The target is a thermonuclease family protein from Priestia, or possibly one domain of it. The binder is a nanobody of 113 residues, numbered sequentially along its chain rather than by an antibody scheme.

Target sequence: MRIHVVRVIDGDTIEGEFFKKILEVEVRFKVHFRFMGIDAPEKTGETKPLGLASMEYLKQRIEGKKVKVKVLGKDKYGRWLAYVFFEGVNINDELVEKGYAIYRTY

Starting nanobody: DVQLQASGGGSVQAGGSLRLSCVASQNLPPGMIMGWYRQVPGSQRERVALIGGRITDYAGSVEGRFTISRDNAKNSIYLQMNNLKPEDSAVYYCRAFGGTDYWGQGTQVTVSS

Predicted complex (target, then binder):
């Protein structure tokens, strides 16, 4: 599905919006998307400088853009777990390759 | 469990250099956040430097003088300390940020006037 990236919350979480037609009404949804399979540094506490760097990179890359998401589920906080694609690039993988996140095992 | 072993401490005159090493007991993810901290007796442990994948950060008091680096093949991080000052004297600890935080045993750095 395609979404508009409203804001980057941190290095692995974004707020996105999309529209769906429900009973002939177009409904606007705003959802937090969590990048599936990766962890960025926390932007608070002792890793704050690294977390802010990851967040800033992601902002410059996709904030205000339209991106494609593949939703795989929801976490216990209600965030949509997703792979995020921009201009044919998997951004989850790009963040790890560039050193802004690491892969994690579930 | 991951065990961290810090080494390379010692005594130097002000203006001198030291290189600290921290070796992990097993392979760590290449982008795992690691860092150096230091502590003077009676004070809280303070952050000196952090390294993530390729991103580094330094405390203001050491920026321009200290360099953190990583060698993933050796499961190690390093702290190159140049232009050392008496106020850099402390026990230096390495840390790895995982699901559980891991701390090394300290290595003493002493800088004489």
């Amino acid at each position: 599905m395609r979404i508009h990236v409203v804001r980057v919350i941190d290095g692995d979480t974004i707020e996105g919006e999309f529209f769906k037609k429900i009973l002939e009404v177009e409904v606007r949804f705003k959802v937090h998307f969590r990048f599936m399979g990766i962890d960025a540094p926390e932007k608070t506490g002792e890793t704050k400088p690294l977390g802010l760097a990851s967040m800033e990179y992601l902002k410059q890359r996709i904030e205000g853009k339209k991106v494609k998401v593949k939703v795989l589920g929801k976490d216990k906080y209600g965030r949509w777990l997703a792979y995020v694609f921009f201009e044919g690039v998997n951004i989850n993988d790009e963040l790890v390759e560039k050193g802004y996140a690491i892969y994690r095992t579930y | 469990d991951v065990q961290l072993q810090a080494s390379g401490g010692g005594s130097v005159q002000a203006g001198g250099s030291l290189r600290l090493s921290c070796v992990a007991s097993q392979n760590l993810p290449p982008g795992m956040i690691m860092g150096w901290y230091r502590q003077v007796p009676g004070s809280q442990r303070e952050r000196v430097a952090l390294i993530g994948g390729r991103i580094t950060d330094y405390a203001g008091s050491v920026e321009g003088r200290f360099t953190i680096s990583r060698d993933n093949a050796k499961n190690s991080i390093y702290l190159q300390m140049n232009n050392l000052k008496p106020e850099d004297s402390a026990v230096y600890y390495c840390r790895a940020f995982g699901g559980t935080d891991y701390w090394g045993q300290g290595t003493q750095v002493t800088v004489s006037s």

The site on the target combines helical residues P49, L50, A53, S54, V96 and K98 with loop residues D39, P41, E46, T47, G99, Y100, A101 and I102. Structures and outcomes alike come from computation, with no assay behind them. Each candidate makes substitutions in the working design, the best binder so far, and is compared with it.

## Candidate 1

How does G to R at position 53, with D to H at position 57, fare against the starting design?

Prediction: It fares worse. Neither the start nor this CDR2 variant settles into a reliable pose, so no contacts can explain the drop.

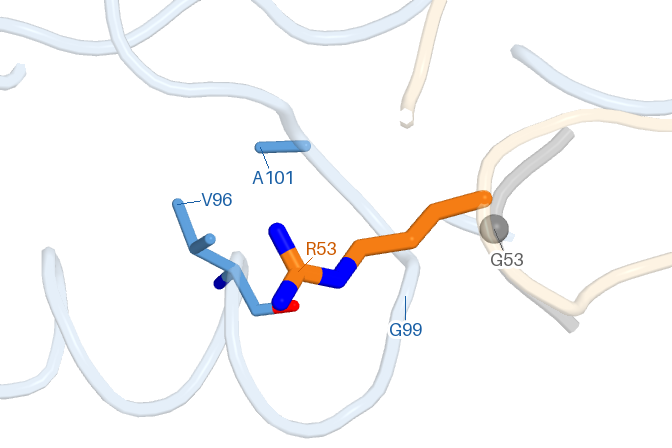
G to R at position 53, with the old side chain gray, the new one orange and target V96, G99 and A101 blue. Dashes in these pictures mark polar contacts in a single prediction; only those that persist from model to model count as bonds in the text.

## Candidate 2

Would G to D at position 52, with F to M at position 97, compromise the binder's hold?

Prediction: Yes, likely so. CDR2 gains a charge and CDR3 loses an aromatic ring, but the binder's placement stays uncertain.

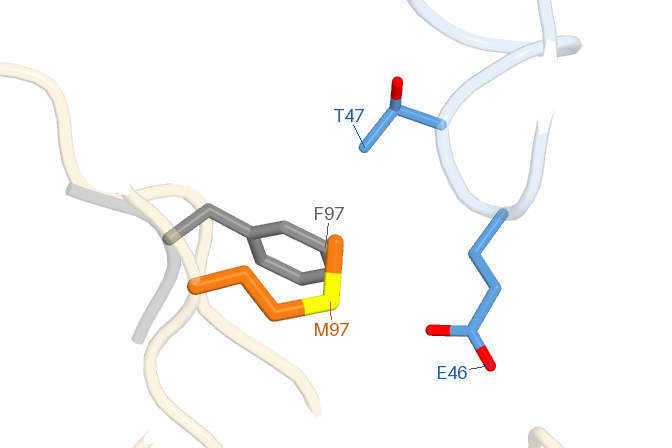
F to M at position 97, with target E46 and T47.

## Candidate 3

What's the verdict on I to H at position 33 and L to F at position 50?

Prediction: Unfavourable, with weaker binding. Rings replace aliphatic side chains in CDR1 and CDR2, and still no trustworthy pose emerges.

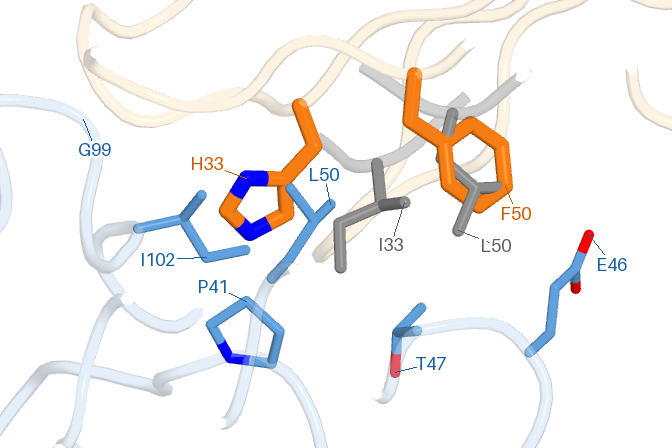
I to H at position 33 and L to F at position 50, with target P41, E46, T47 and L50.

## Candidate 4

How does the binder fare with I to V at position 33, R to S at position 54 and D to H at position 57?

Prediction: Worse. Two side chains shrink and two charges disappear, but without a dependable pose the cause is unclear.

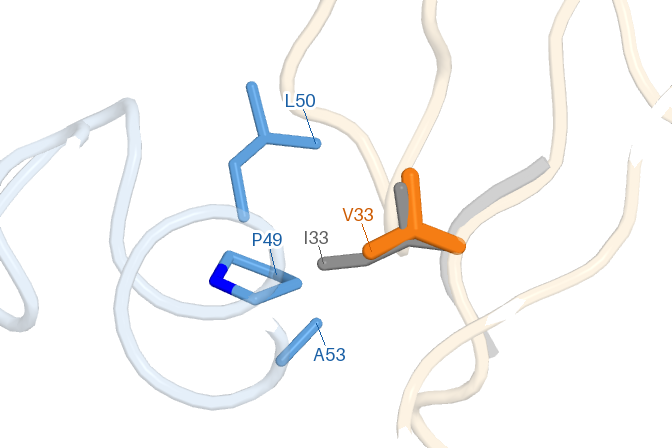
I to V at position 33, with the old binder laid onto the new pose beside target P49, L50 and A53.

## Candidate 5

Would I to L at position 55, with R to Q at position 95, loosen the hold?

Prediction: Probably, yes. One substitution reshapes a hydrophobic side chain and the other removes a positive charge. Docking remains uncertain, and the starting sequence is still the working design.

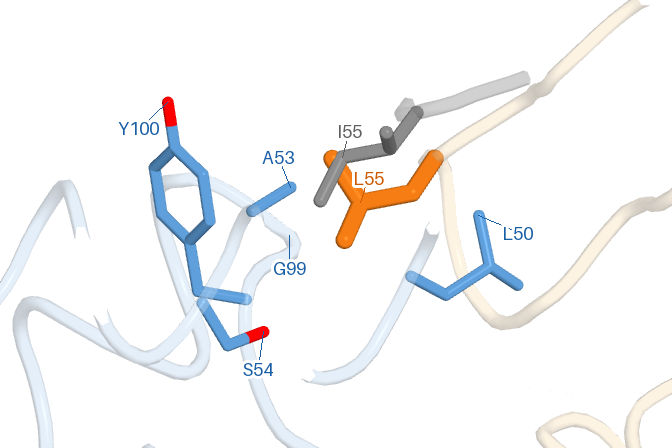
I to L at position 55, with target L50, A53 and Y100.

## Candidate 6

What's the verdict on G to W at position 52 and G to R at position 53?

Prediction: Strongly favourable, with much better binding. Two glycines give way to large side chains, and a well-defined pose appears. Binder W52 rests against target P41, L50, Y100, A101 and I102, a largely nonpolar patch suited to a broad indole ring. Binder R53 hydrogen-bonds to the backbone of target V96 and lies against G99 and I102.

R53 does not help when paired with H57 in candidate 1, which hints that the tryptophan matters, though neither substitution is tested alone. Both enter the working design.

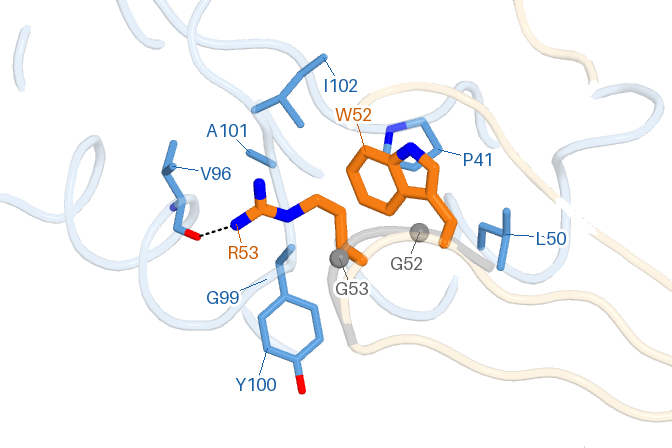
G to W at position 52 and G to R at position 53, with target P41, L50, V96, Y100 and I102.

## Candidate 7

How do G to W at position 31, I to T at position 33 and W to Q at position 52 fare together?

Prediction: Far worse, and the pose becomes unreliable. In the working design, G31 grazes target I102 and I33 meets target T47 and L50. Polar replacements at 33 and 52 plausibly suit this surface poorly, though added bulk at 31 could also interfere.

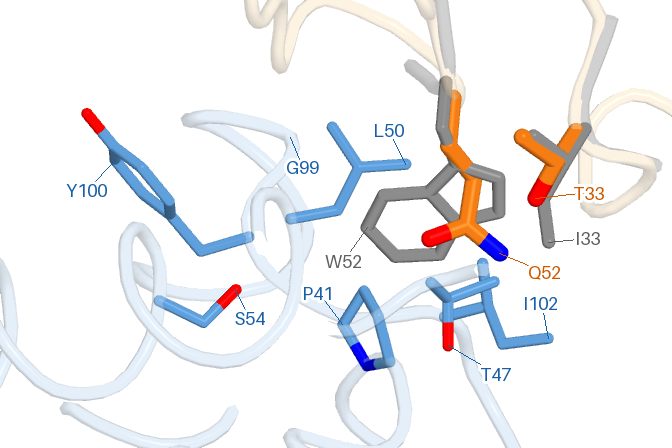
W to Q at position 52 and I to T at position 33, with target P41, T47, L50 and Y100.

## Candidate 8

Would D to E at position 57, with R to K at position 95, compromise the hold?

Prediction: Yes, severely. Binder D57 sits against target P49, and binder R95 forms a salt bridge with target E46. Both charges survive, yet the variant has no dependable pose. Reach and geometry may matter here, since lysine lacks arginine's flat, multi-donor tip.

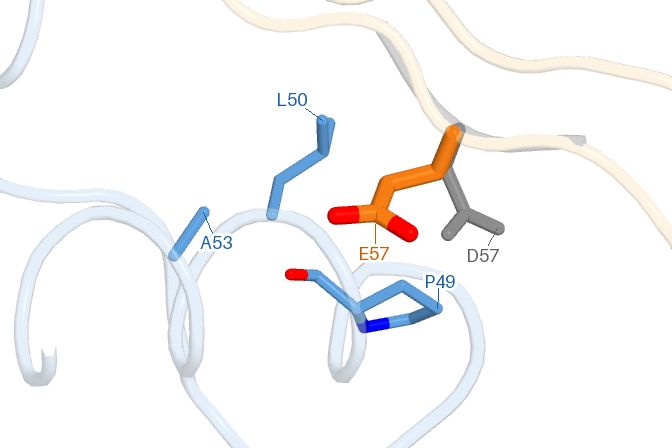
D to E at position 57, with target P49, L50 and A53.

## Candidate 9

What's the verdict on W to G at position 52, R to G at position 53 and R to L at position 54?

Prediction: Very unfavourable, with much weaker binding. G52 only brushes target L50, and G53 loses the hydrogen bond to target V96. Binder I55 also leaves target A53.

There are gains: binder L54, I33 and F97 settle against target G99, P41 and T47 respectively, and binder Y37 hydrogen-bonds to target E46. These scattered contacts apparently cannot replace the two large side chains.

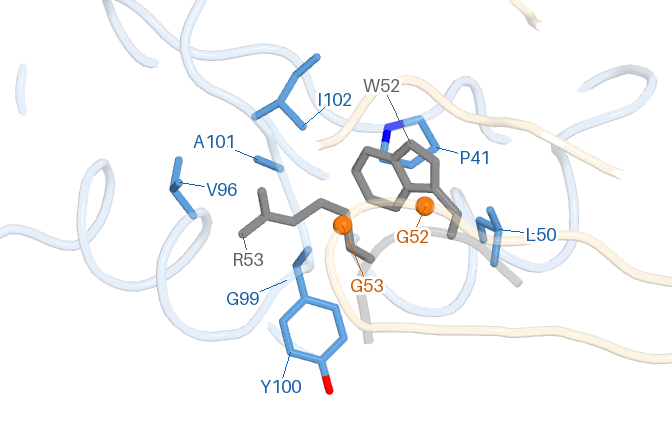
W to G at position 52 and R to G at position 53, with target P41, L50, V96 and Y100.

## Candidate 10

How does D to H at position 57 fare on its own?

Prediction: About equally. Either side chain leans on target P49, which suggests that this contact needs no negative charge. The working design keeps D57.

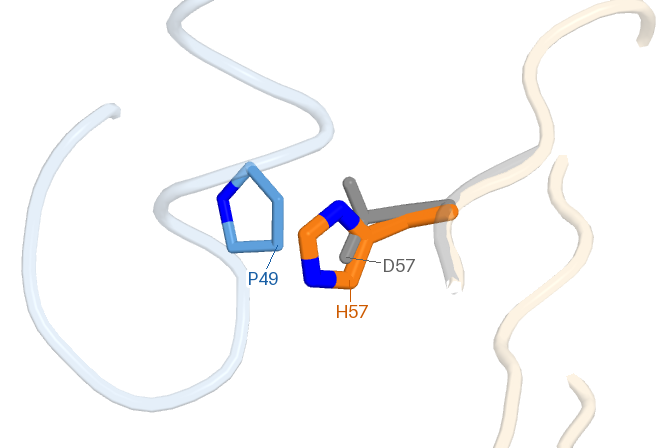
D to H at position 57, with target P49.

## Candidate 11

Would G to S at position 31, W to Y at position 52 and I to Y at position 55 weaken the hold?

Prediction: Yes, greatly, leaving the pose in doubt. Tyrosine at 52 is aromatic but may cover too little of the tryptophan's patch. At 55 it may crowd the spot where isoleucine meets target L50, A53 and Y100. Neither effect can be separated from that of S31.

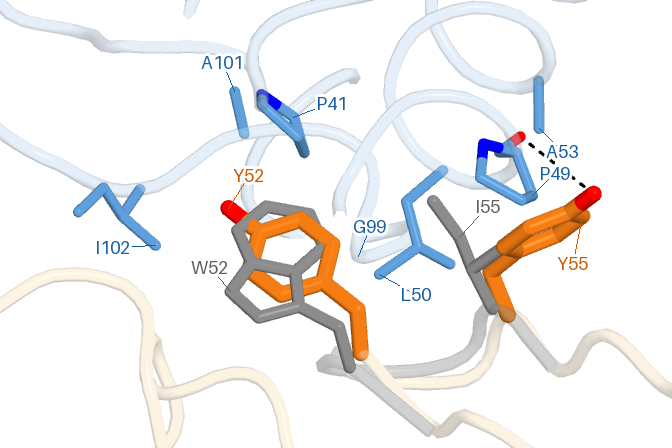
W to Y at position 52 and I to Y at position 55, with target P41, L50, A53 and I102.

## Candidate 12

What's the verdict on W to L at position 52, R to V at position 53 and R to Y at position 95?

Prediction: Far weaker binding, with no clear pose. Leucine offers less surface than tryptophan, valine cannot make the side-chain hydrogen bond to target V96, and tyrosine cannot form the salt bridge with target E46. Any of these losses could contribute.

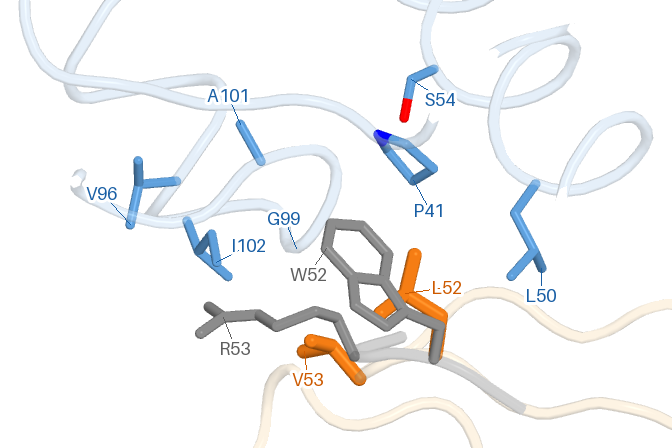
W to L at position 52 and R to V at position 53, laid onto the earlier pose beside target P41, L50, V96 and I102.

## Candidate 13

How does the binder fare with W to G at position 52, I to V at position 55 and D to L at position 57?

Prediction: Far worse, and its placement is again uncertain. Removing the indole and shortening residue 55 probably strips much of the cover from target L50 and Y100, while the part played by binder L57 is unknown.

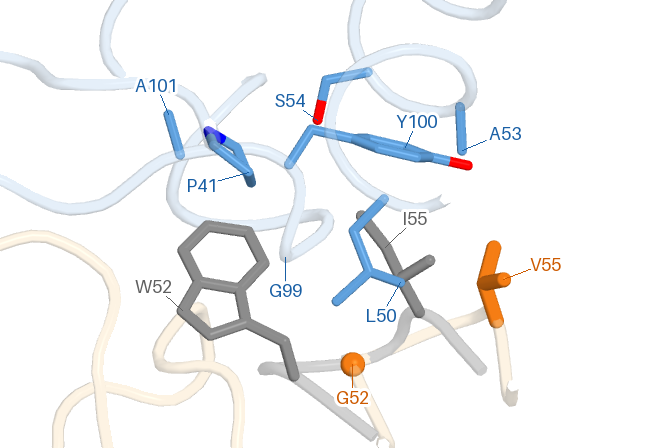
W to G at position 52 and I to V at position 55, with target P41, L50, A53 and Y100.

## Candidate 14

Would R to Y at position 54 compromise the hold?

Prediction: Yes, likely so. Arginine only skims target K98 and G99, whereas tyrosine presses against both. More contact does not mean better predicted binding here, and the contacts leave the loss unexplained.

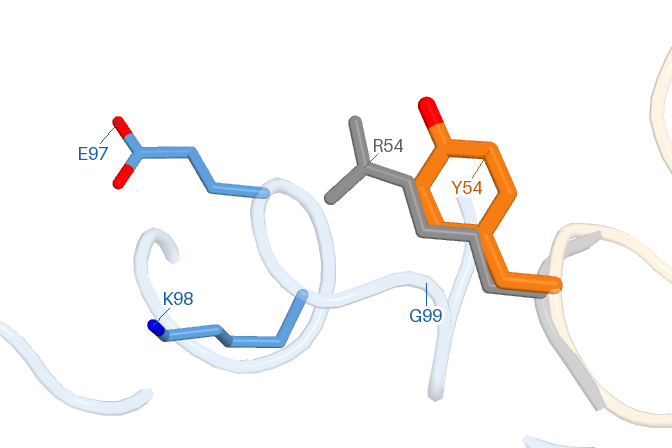
R to Y at position 54, with target E97, K98 and G99.

## Candidate 15

What's the verdict on R to N at position 54, D to V at position 57 and F to N at position 97?

Prediction: Very unfavourable, and the pose loses definition. Binder R54 has little contact to give up, so suspicion may fall on valine beside target P49, or on losing the F97 ring that lies along target E46.

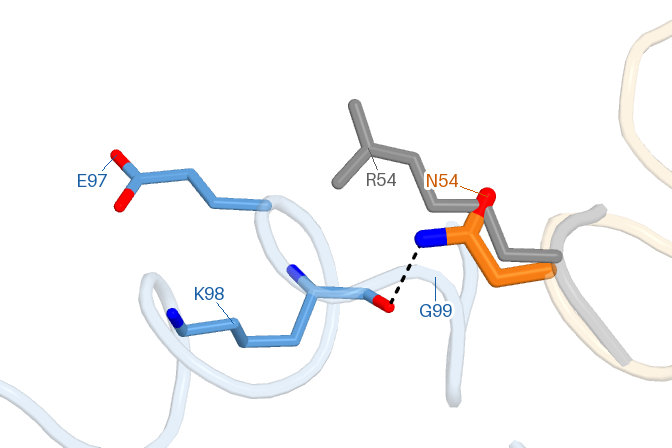
R to N at position 54, with target E97, K98 and G99.

## Candidate 16

How do L to H at position 50, D to T at position 57 and F to L at position 97 fare?

Prediction: Far worse. Binder L50 nestles against the target's own L50, but histidine makes only glancing contact there and with target E46. Binder L97 also keeps little contact with E46. Binder T57 reaches target L50 as well as P49, and binder Y37 hydrogen-bonds to target E46, yet these gains seem unable to offset the looser packing.

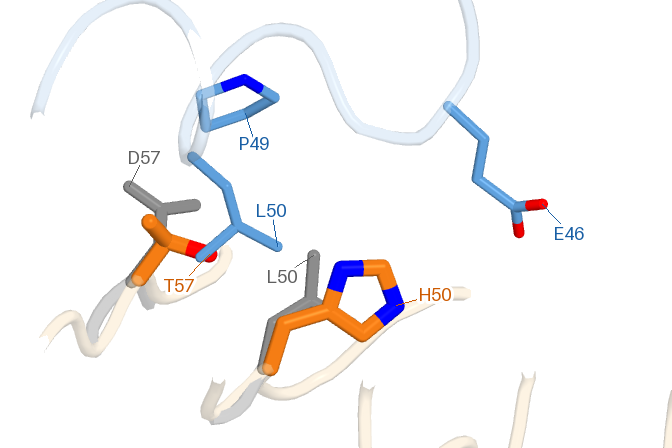
L to H at position 50 and D to T at position 57, with target E46, P49 and L50.

## Candidate 17

Would L to I at position 50, with F to L at position 97, loosen the hold?

Prediction: Yes, by a wide margin. Binder I50 still meets target L50 and binder L97 still meets target E46, so the contacts offer no explanation. Exact shape may matter at either position.

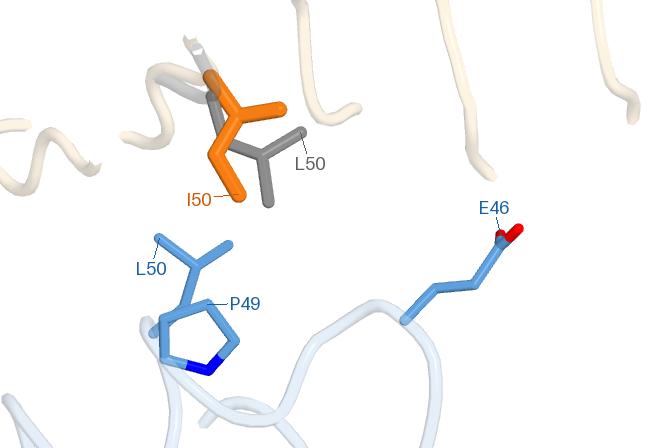
L to I at position 50, with target E46, P49 and L50.

## Candidate 18

What's the verdict on R to S at position 54, D to H at position 57 and G to K at position 98?

Prediction: Favourable, with improved binding. Where arginine hardly touches, binder S54 hydrogen-bonds to the backbone of target K98 and fits against target G99, with a further hydrogen bond between their backbones. A small hydroxyl side chain plausibly lets the two chains approach closely.

Binder H57 stays on target P49, binder K98 makes a faint new contact with target I102, and binder F97 leaves target E46. H57 alone is neutral, so serine is a likely contributor, though lysine may share the credit. All three join the working design.

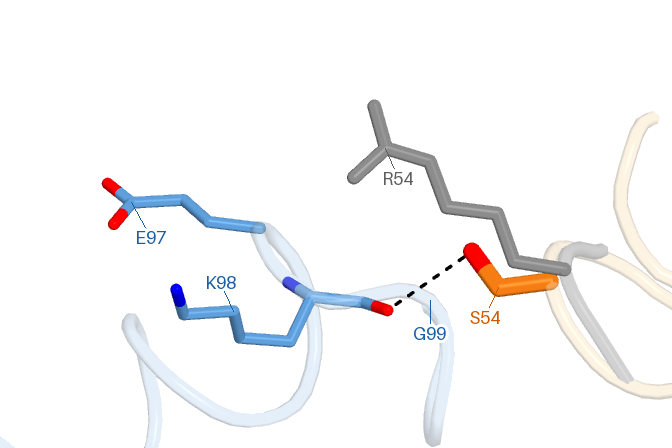
R to S at position 54, with target E97, K98 and G99.

## Candidate 19

How does I to V at position 33 fare on its own?

Prediction: It fares better. The shorter side chain keeps target L50 but releases T47. Binder F97 regains target E46, while binder R47 loses a hydrogen bond to that residue's backbone. Trimming one carbon may let the neighbours settle, although the contacts are mixed. Valine is carried forward.

The substitutions at 33, 54 and 57 are the very ones that fare worse in candidate 4, so their value appears to depend on the rest of the binder, probably W52 and R53.

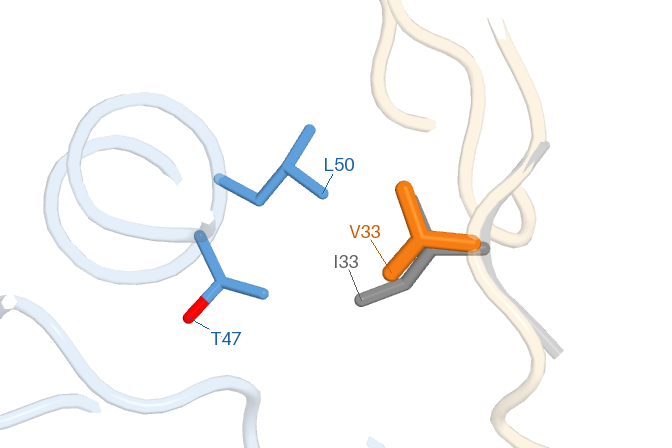
I to V at position 33, with target T47 and L50.

## What the target asks of a binder

Candidate 19 is the best design overall, predicted to bind far better than the start and with a confidently modelled interface. It carries V33, W52, R53, S54, H57 and K98.

Final nanobody: DVQLQASGGGSVQAGGSLRLSCVASQNLPPGMVMGWYRQVPGSQRERVALIWRSITHYAGSVEGRFTISRDNAKNSIYLQMNNLKPEDSAVYYCRAFKGTDYWGQGTQVTVSS

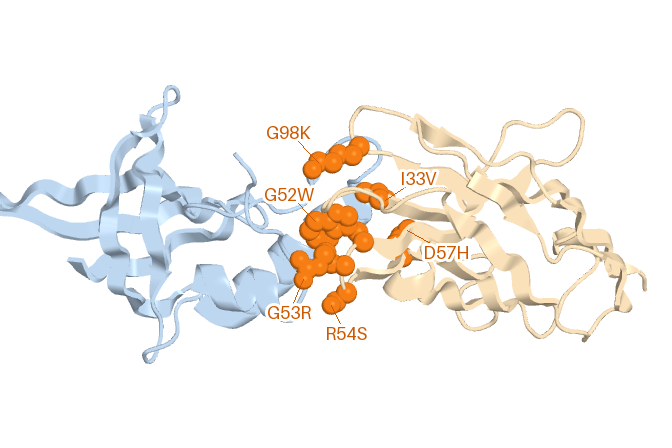
The final complex, with the target pale blue, the binder pale orange and side chains that differ from the start as orange spheres.

The predictions favour an interface built around CDR2. Tryptophan at 52 spans target P41, L50, Y100, A101 and I102, while aliphatic V33, L50 and I55 of the binder gather around target L50. Beside this nonpolar core, arginine at 53 and a small serine at 54 hydrogen-bond to the target backbone at V96, K98 and G99.

Position 57 accepts aspartate or histidine against target P49, which framework R47 also touches. In CDR3, the predictions favour arginine at 95 to pair with target E46, and phenylalanine at 97 to lie along target E46 and T47.

They disfavour tyrosine at 54 and every tested combination that replaces W52, L50, I55, R95 or F97 of the binder, although those combinations cannot establish each residue's share. Even conservative swaps at these positions deserve caution, and extra contact alone does not promise tighter predicted binding.